# Substitutions in a minibinder against an ASCH domain-containing protein

The target is an ASCH domain-containing protein from a Gammaproteobacteria bacterium.

Target sequence: MNIEKFLQKASEAGVPPMSGGRLVARRLGSTHEMCDLLLGLVISEQKTCTYSLVELLEEEGGLLEPGDRIVFLGADRRPRCVVELDDCEQLAFDEVNERHTAGEGPAAREVRVWRKIHAAYWGKWLKSRGQEFHEQVPVMWQSFRLLYPRPDSPKEA

Starting binder sequence: NELYERLMEEFLERIDELFEEFEKADDLDDDDPEENPKIFERLLKQIMKEGQKFMEKWRKYLKKQ

Here is the predicted structure of the unmutated complex.
Amino acid sequence: MNIEKFLQKASEAGVPPMSGGRLVARRLGSTHEMCDLLLGLVISEQKTCTYSLVELLEEEGGLLEPGDRIVFLGADRRPRCVVELDDCEQLAFDEVNERHTAGEGPAAREVRVWRKIHAAYWGKWLKSRGQEFHEQVPVMWQSFRLLYPRPDSPKEA
Amino acid sequence: NELYERLMEEFLERIDELFEEFEKADDLDDDDPEENPKIFERLLKQIMKEGQKFMEKWRKYLKKQ
Repeated sequence: MNIEKFLQKASEAGVPPMSGGRLVARRLGSTHEMCDLLLGLVISEQKTCTYSLVELLEEEGGLLEPGDRIVFLGADRRPRCVVELDDCEQLAFDEVNERHTAGEGPAAREVRVWRKIHAAYWGKWLKSRGQEFHEQVPVMWQSFRLLYPRPDSPKEA
Repeated sequence: NELYERLMEEFLERIDELFEEFEKADDLDDDDPEENPKIFERLLKQIMKEGQKFMEKWRKYLKKQ
């Protein structure tokens, strides 16, 4: 399903139209299994934030603001969910603390674990571009709420 | 409180061991970009399992109090 048809289904499910702001599409994760794991956490509302390198956001059209929406894509670049940003904060990597990681899944809520995971992930990405990871690399913390698939009571039973 | 800190320390030590294993495997596959995402994915799955174990041990303690 392409993004246009996906957004049409979201609208039919009651997601309100945007009254302004930007809509962007982003892949969440790098492999099919990792994308499915991370998307599962977002769709079950266990993950309510994400992080991006500021450099990446600038290459992709600029930083995001509260009210903007993200369509998260799987590894096949097909849309899986839509979220709306509630809060955004640019900070150095070493400034990420428990307030930011509170929106991660159970293991990554511990800042020390979050740091190890993202240093490994972004370190590989930066190395592939001839750059080196450092503790002051600018990152964007983005807090969001799920719009589609529609969040509802866990079960009707 | 003291039990929580011991459990957290054990959790973090297991995480360090997992990253050491990951770094060894990642160095061996440095010239194979197709294998690097799979190695990282395996690490993430193991980290999630360790997080679940930590939370389960802590939850059992709380029920006994």

All structures and outcomes here are computed predictions, untested by experiment.

## p.Phe40Ala/p.Glu41Leu

According to the structural model, p.Phe40Ala/p.Glu41Leu greatly decreases binding relative to the starting design. In the binder's second helix, Phe40 originally rests against target Ile117 and Tyr121, while Glu41 hydrogen-bonds to target Thr31. Alanine lacks the ring, and leucine's side chain cannot hydrogen-bond. Either loss could matter, but the variant cannot be placed reliably on the target. The starting sequence remains the working design.

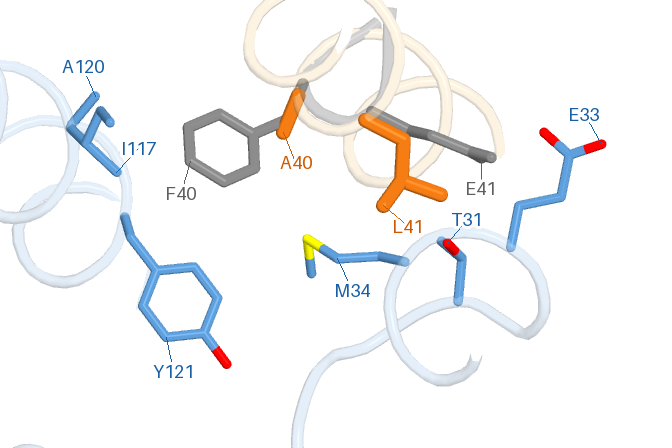
Substitutions p.Phe40Ala/p.Glu41Leu overlaid on the earlier pose, with old side chains gray, new ones orange and target residues, including Thr31, Ile117 and Tyr121, blue. Dashes in these pictures mark polar contacts in a single prediction; the discussion ignores those that don't recur across predictions.

## p.Met8Arg/p.Leu12Tyr

For the p.Met8Arg/p.Leu12Tyr variant, we'd expect stronger binding than the working design's. Both positions lie in the binder's first helix. Arg8 keeps methionine's contact with target Glu110 and adds a salt bridge to it. Where Leu12 met only target Arg112, Tyr12 also reaches Val113 and hydrogen-bonds to Glu110. Giving that carboxylate polar partners plausibly helps, though neither substitution is tested alone. Both are carried forward.

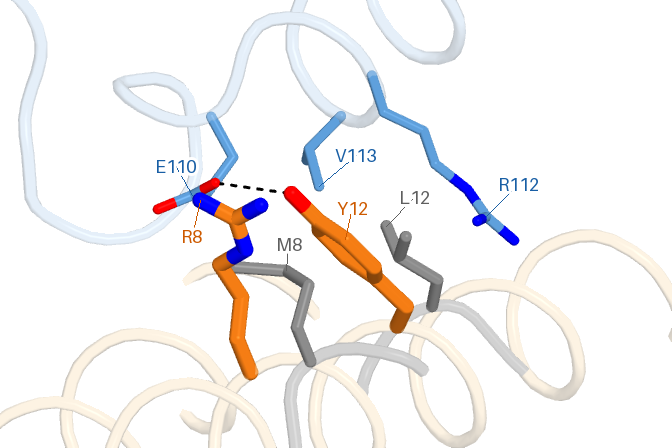
Substitutions p.Met8Arg/p.Leu12Tyr beside target Glu110, Arg112 and Val113.

## p.Ile15Val/p.Asn36Trp/p.Lys45Ala/p.Met55Gln

Bearing p.Ile15Val/p.Asn36Trp/p.Lys45Ala/p.Met55Gln, the binder is predicted to bind more strongly. In the second helix, Trp36 trades asparagine's hydrogen bond to target Lys124 for packing against Tyr121 and Lys124. Ala45 still touches target Glu33, but gives up lysine's salt bridge to it and the contact with Leu37. Gln55, like methionine, meets target Pro106, and first-helix Val15 adds target Lys116 to its Val113 contact.

The broad indole surface may outweigh the lost polar bonds, although the credit cannot be divided. All four substitutions enter the working design.

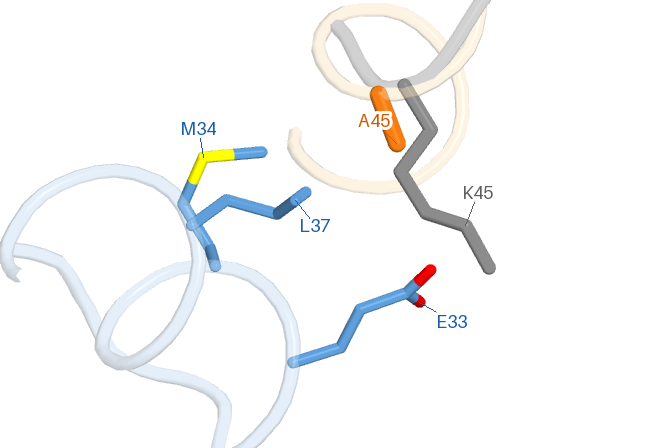
Substitution p.Lys45Ala beside target Glu33, Met34 and Leu37.

## p.Asp16Leu/p.Asp31Asn/p.Ile47Phe/p.Met48Leu

The predicted outcome of p.Asp16Leu/p.Asp31Asn/p.Ile47Phe/p.Met48Leu is a less stable complex. Removing the charges costs first-helix Asp16 its salt bridges to target Arg112 and Lys116, and loop residue Asp31 its bridge to target Lys124. In the second helix, Met48 lies against target Met34, Leu37, Leu38 and Leu41, a hydrophobic patch that the shorter leucine only grazes. Phe47 extends beyond target Ile117 to Ala107 and Val113, apparently without making up for these losses.

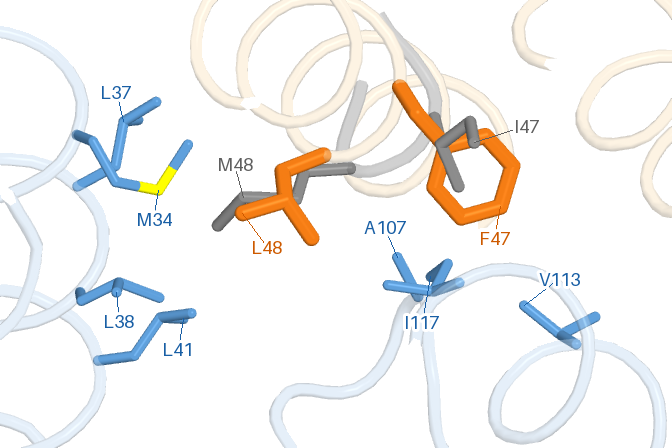
Substitutions p.Ile47Phe/p.Met48Leu among target Met34, Leu37, Leu38, Leu41 and Ile117.

## p.Arg8Lys/p.Phe19Asn

In this binder, p.Arg8Lys/p.Phe19Asn sharply reduces predicted binding. Lys8 retains the positive charge but not arginine's salt bridge to target Glu110. Further along the first helix, Phe19 had covered target Lys116 and Ile117. The binder now shifts, and Asn19 hydrogen-bonds to the backbone of target Pro106 instead. Losing a hydrophobic anchor could explain the movement.

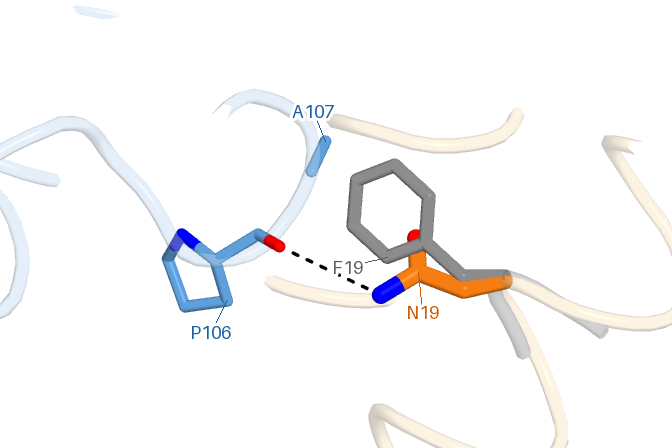
Substitution p.Phe19Asn near target Pro106 and Ala107, with the old binder overlaid on the new pose.

## p.Phe11Trp/p.Phe40His

The p.Phe11Trp/p.Phe40His variant probably binds much worse, as modelled. In the first helix, Trp11 meets the same target residues as phenylalanine: Ala107, Glu110 and Val113. His40 keeps target Ala120 and Tyr121 but loses Ile117. A smaller, more polar ring may suit that surface poorly. Tryptophan's bulk may also disturb its binder neighbours, since Arg8 and Val15 both lose some packing.

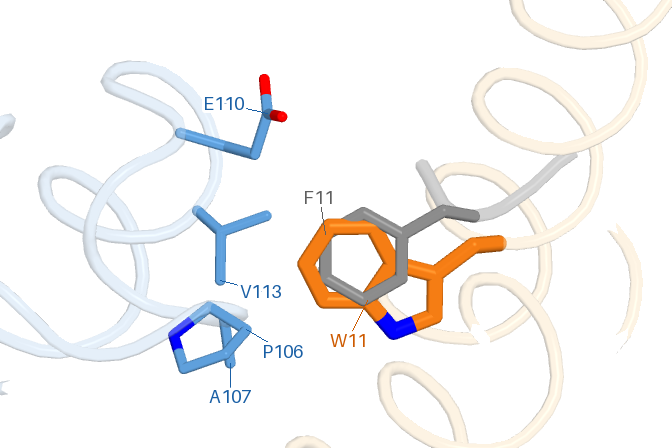
Substitution p.Phe11Trp beside target Ala107, Glu110 and Val113.

## p.Asp30Leu/p.Gly51Lys

According to the structural model, p.Asp30Leu/p.Gly51Lys leaves binding essentially unaffected. Both original residues only brush the target. Leu30, in the loop, makes a backbone hydrogen bond to target Lys124. Lys51, in the second helix, lies along target Pro106 and Ala107, hydrogen-bonds to the proline's backbone and forms a salt bridge with Glu110. Binder Arg8 and Phe11 lose their packing against that glutamate, perhaps cancelling the gain. Neither substitution is kept.

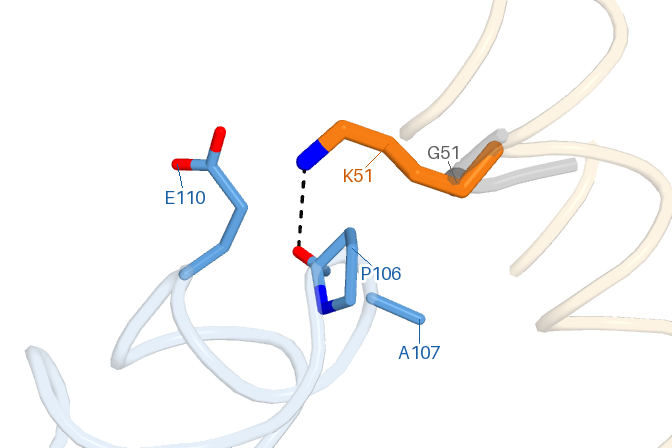
Substitution p.Gly51Lys beside target Pro106, Ala107 and Glu110.

## p.Val15Tyr/p.Phe19Met/p.Glu41Asp/p.Leu44Tyr

For the p.Val15Tyr/p.Phe19Met/p.Glu41Asp/p.Leu44Tyr variant, we'd expect far weaker binding than the working design's. Tyr15 loses valine's contact with target Lys116, and Met19 loses phenylalanine's with target Ile117. Asp41 still hydrogen-bonds to target Ser30 and Thr31, but no longer to their backbone. Second-helix Tyr44 keeps leucine's contacts with target Met34 and Ile117 and adds Leu38. The bulky tyrosines may crowd an interface fitted to smaller aliphatic side chains.

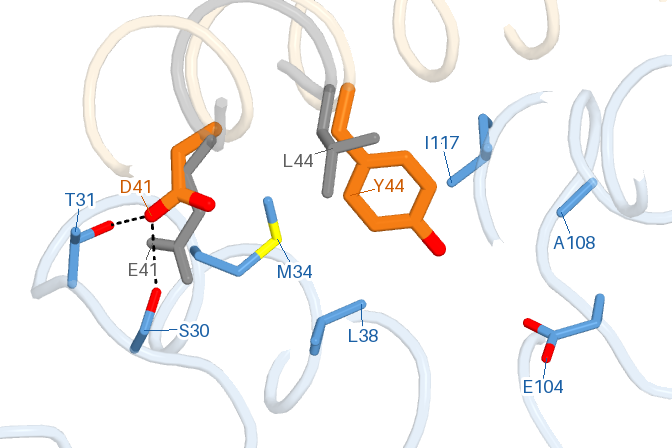
Substitutions p.Glu41Asp/p.Leu44Tyr among target Ser30, Thr31, Met34, Leu38 and Ile117.

## p.Asp31Tyr/p.Phe40Tyr/p.Glu41Asp/p.Ala45Ile

Bearing p.Asp31Tyr/p.Phe40Tyr/p.Glu41Asp/p.Ala45Ile, the binder has roughly unchanged predicted affinity. Tyr31 forfeits the salt bridge to target Lys124, while Ile45 reaches past target Glu33 to Met34 and Leu37. Tyr40 stays against target Ala120 and Tyr121, exchanging packing with Ile117 for a hydrogen bond to its backbone. Here Asp41 preserves the bonds to the backbone of target Ser30 and Thr31. Gains and losses seem to balance, and the working design stands.

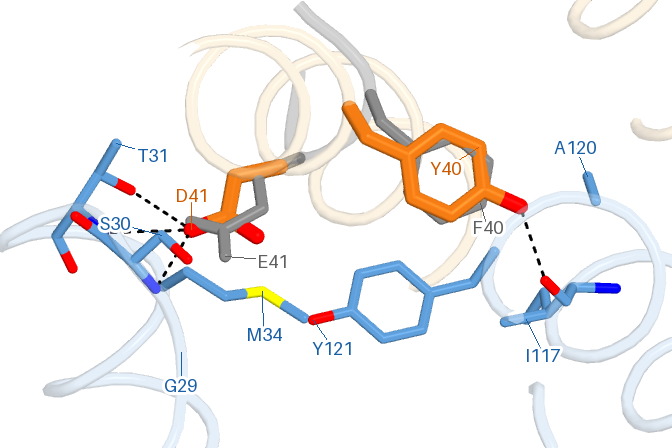
Substitutions p.Phe40Tyr/p.Glu41Asp among target Ser30, Thr31, Ile117 and Tyr121.

## p.Tyr12Phe/p.Phe19Ile/p.Trp36Phe/p.Ala45Gln

The computed outcome of p.Tyr12Phe/p.Phe19Ile/p.Trp36Phe/p.Ala45Gln is a greatly destabilized complex. Phe12 lacks the hydroxyl that bonded to target Glu110, and Ile19 keeps target Lys116 but loses Ile117. Phe36 still meets target Tyr121 and Lys124, with a smaller ring, while Gln45 adds contacts with target Met34 and Leu37. Reduced aromatic surface at binder positions 19 and 36 is one plausible cause.

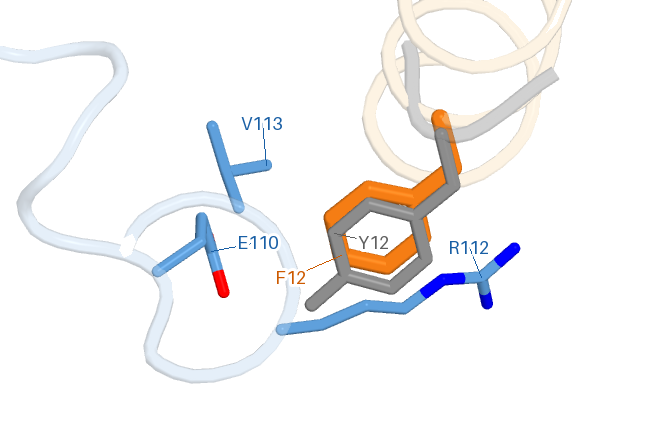
Substitution p.Tyr12Phe beside target Glu110, Arg112 and Val113.

## p.Phe19Tyr/p.Pro37Gln/p.Met48Lys/p.Gln55Val

In this binder, p.Phe19Tyr/p.Pro37Gln/p.Met48Lys/p.Gln55Val is expected to reduce binding severely. Lys48 retains only Leu37 of the target patch that methionine covered, where a charge is probably unwelcome. Tyr19 hydrogen-bonds to the backbone of target Lys116 and Ile117, but both it and binder Ile47 lose their packing against that isoleucine. Second-helix Gln37, like proline, only skims the target, and Val55 keeps the contact with target Pro106.

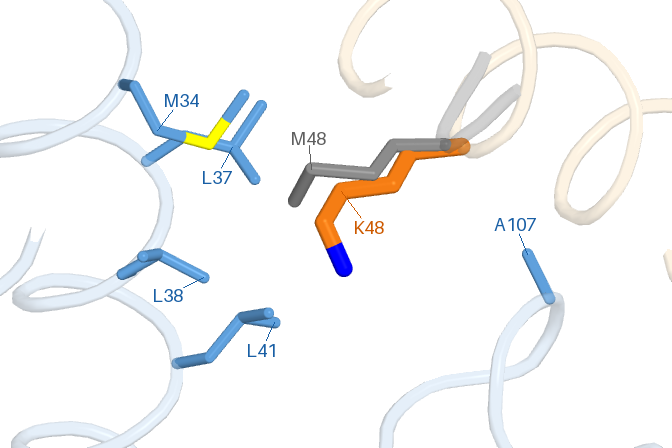
Substitution p.Met48Lys among target Met34, Leu37, Leu38 and Leu41.

## p.Val15Gln/p.Trp36Ile

The prediction is that the p.Val15Gln/p.Trp36Ile variant probably binds far worse. In the working design, Val15 sits against target Val113 and Lys116, and Trp36 against target Tyr121 and Lys124. Glutamine brings a polar amide to the first site, and isoleucine removes the flat ring from the second. No dependable binding arrangement emerges, so there are no new contacts to show which matters more.

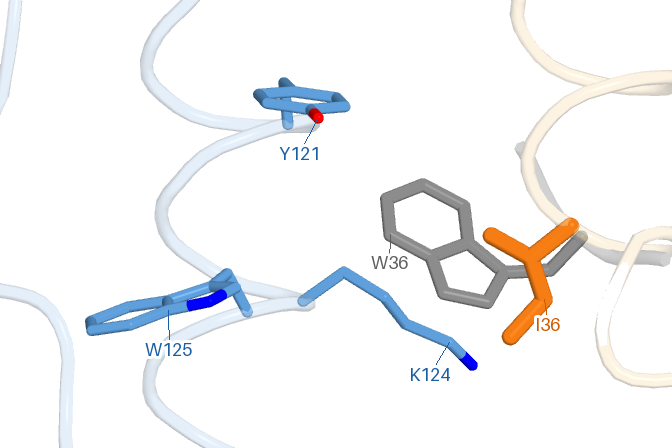
Substitution p.Trp36Ile overlaid on the earlier pose, near target Tyr121, Lys124 and Trp125.

## p.Tyr4Leu/p.Tyr12Phe

According to the structural model, p.Tyr4Leu/p.Tyr12Phe leaves binding about the same. Early in the first helix, Tyr4 has only a glancing contact with target Glu110, and leucine makes no lasting one. Phe12 loses the hydrogen bond to target Glu110 but stays against Glu110, Arg112 and Val113. The hydroxyl thus appears dispensable, suggesting that the earlier drop with Phe12 owed more to its accompanying substitutions. The working design is unchanged.

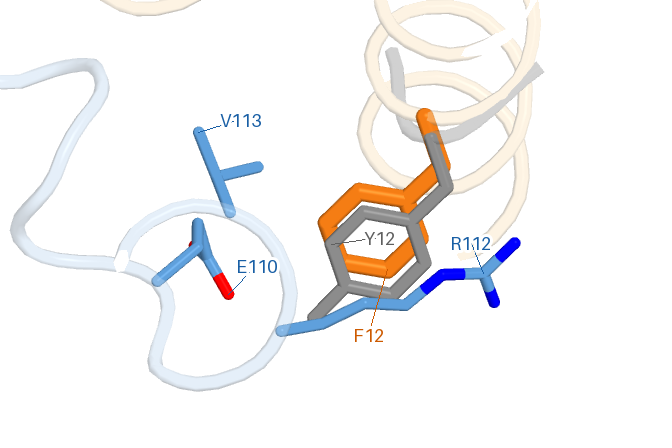
Substitution p.Tyr12Phe with target Glu110, Arg112 and Val113.

## p.Phe11Tyr/p.Phe40Val/p.Glu41Gln/p.Leu44Tyr

For the p.Phe11Tyr/p.Phe40Val/p.Glu41Gln/p.Leu44Tyr variant, we'd expect much weaker binding than the working design's. Val40 touches target Tyr121 and Lys124 but abandons Ile117 and Ala120. Elsewhere the contacts largely persist: Gln41 hydrogen-bonds to target Ser30 and Thr31, Tyr44 meets target Met34 and Ile117, and Tyr11 adds a bond to the backbone of target Ala107. The missing ring at binder position 40 is a likely cause, though bulk at 44 may contribute.

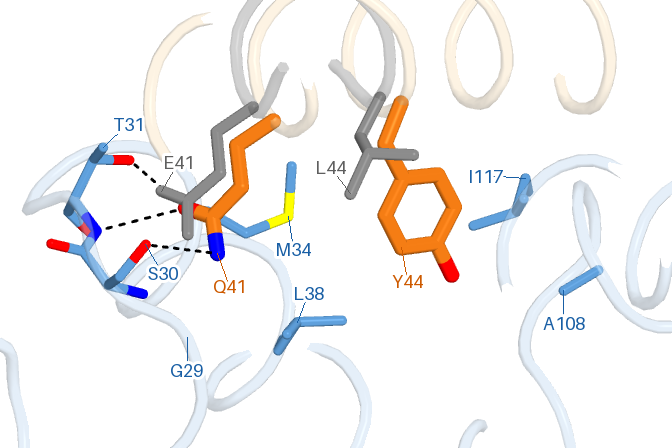
Substitutions p.Glu41Gln/p.Leu44Tyr among target Ser30, Thr31, Met34 and Ile117.

## p.Pro37Ile/p.Gln52Asn

Bearing p.Pro37Ile/p.Gln52Asn, the binder is predicted to hold the target more strongly. Pro37 scarcely reaches target Ser30, whereas Ile37 settles against both Ser30 and Tyr121. Later in the second helix, Asn52 remains as marginal to target Pro106 as glutamine was. Binder Asp30 gains a salt bridge to target Lys127, while binder Lys38 loses contact with target Thr31. The isoleucine's added packing is a reasonable explanation, although it is not isolated. Both substitutions are carried forward.

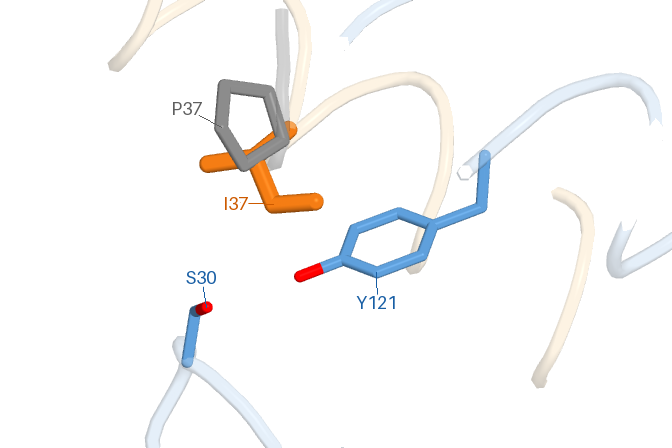
Substitution p.Pro37Ile beside target Ser30 and Tyr121.

## p.Phe11Tyr/p.Arg59Leu

The modelled outcome of p.Phe11Tyr/p.Arg59Leu is a complex of much the same stability. Tyr11 keeps phenylalanine's contacts and hydrogen-bonds to the backbone of target Ala107. Target Glu110 gains contacts with binder Tyr4 and Phe54 but loses its salt bridge to binder Arg8, possibly an even trade. Position 59, late in the second helix, makes no persistent contact with either side chain. Neither substitution is kept.

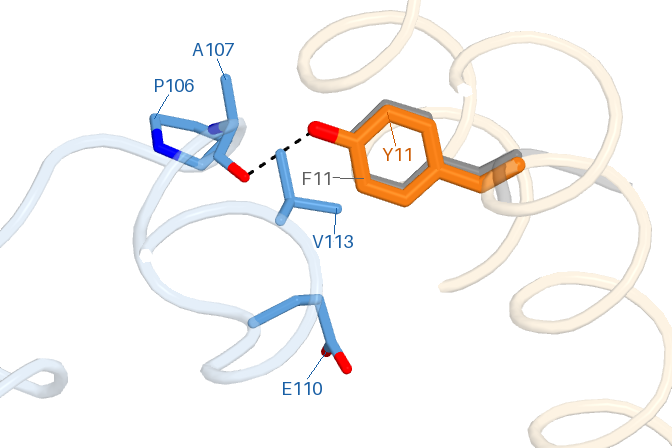
Substitution p.Phe11Tyr beside target Ala107, Glu110 and Val113.

## What the target wants from a binder

The best design carries p.Met8Arg/p.Leu12Tyr/p.Ile15Val/p.Asn36Trp/p.Pro37Ile/p.Lys45Ala/p.Gln52Asn/p.Met55Gln. It is predicted to bind far better than the starting design, with a confidently modelled interface.

Final binder sequence: NELYERLREEFYERVDELFEEFEKADDLDDDDPEEWIKIFERLLAQIMKEGNKFQEKWRKYLKKQ

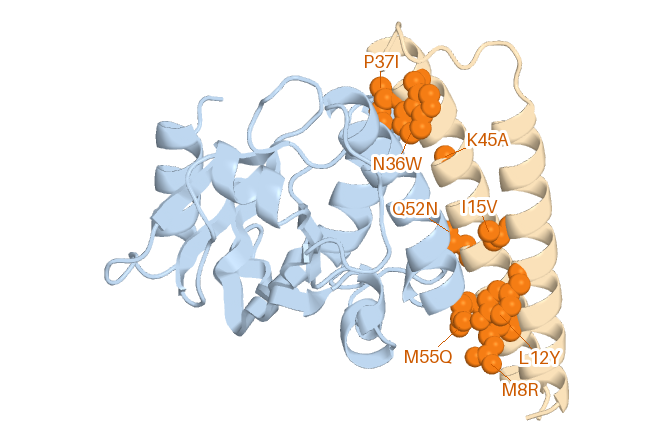
The whole final complex, with the target pale blue, the binder pale orange and side chains that differ from the start as orange spheres.

Because the substitutions come in groups, preferences at single positions are inferences. The predictions favor a hydrophobic core of binder Phe19, Phe40, Leu44 and Ile47 around target Ile117, with flexible Met48 against target Met34, Leu37 and Leu41. Beside this core, they favor broad Trp36 and aliphatic Ile37 on target Tyr121. Target Val113 is well served by phenylalanine or tyrosine at binder positions 11 and 12 and a compact aliphatic residue at 15.

The favored polar contacts pair binder Arg8 with target Glu110, binder Asp16 with target Arg112 and Lys116, and binder Asp30 with target Lys124 and Lys127. Binder position 41 suits a hydrogen-bond acceptor, such as glutamate, for target Ser30 and Thr31.

The predictions disfavor every variant that replaces binder Phe19 or Met48. They also disfavor those with alanine, valine or histidine at 40, tyrosine at 44, tyrosine or glutamine at 15, or a smaller residue in place of Trp36. Extra hydrogen bonds do not appear to compensate for lost hydrophobic packing in the core.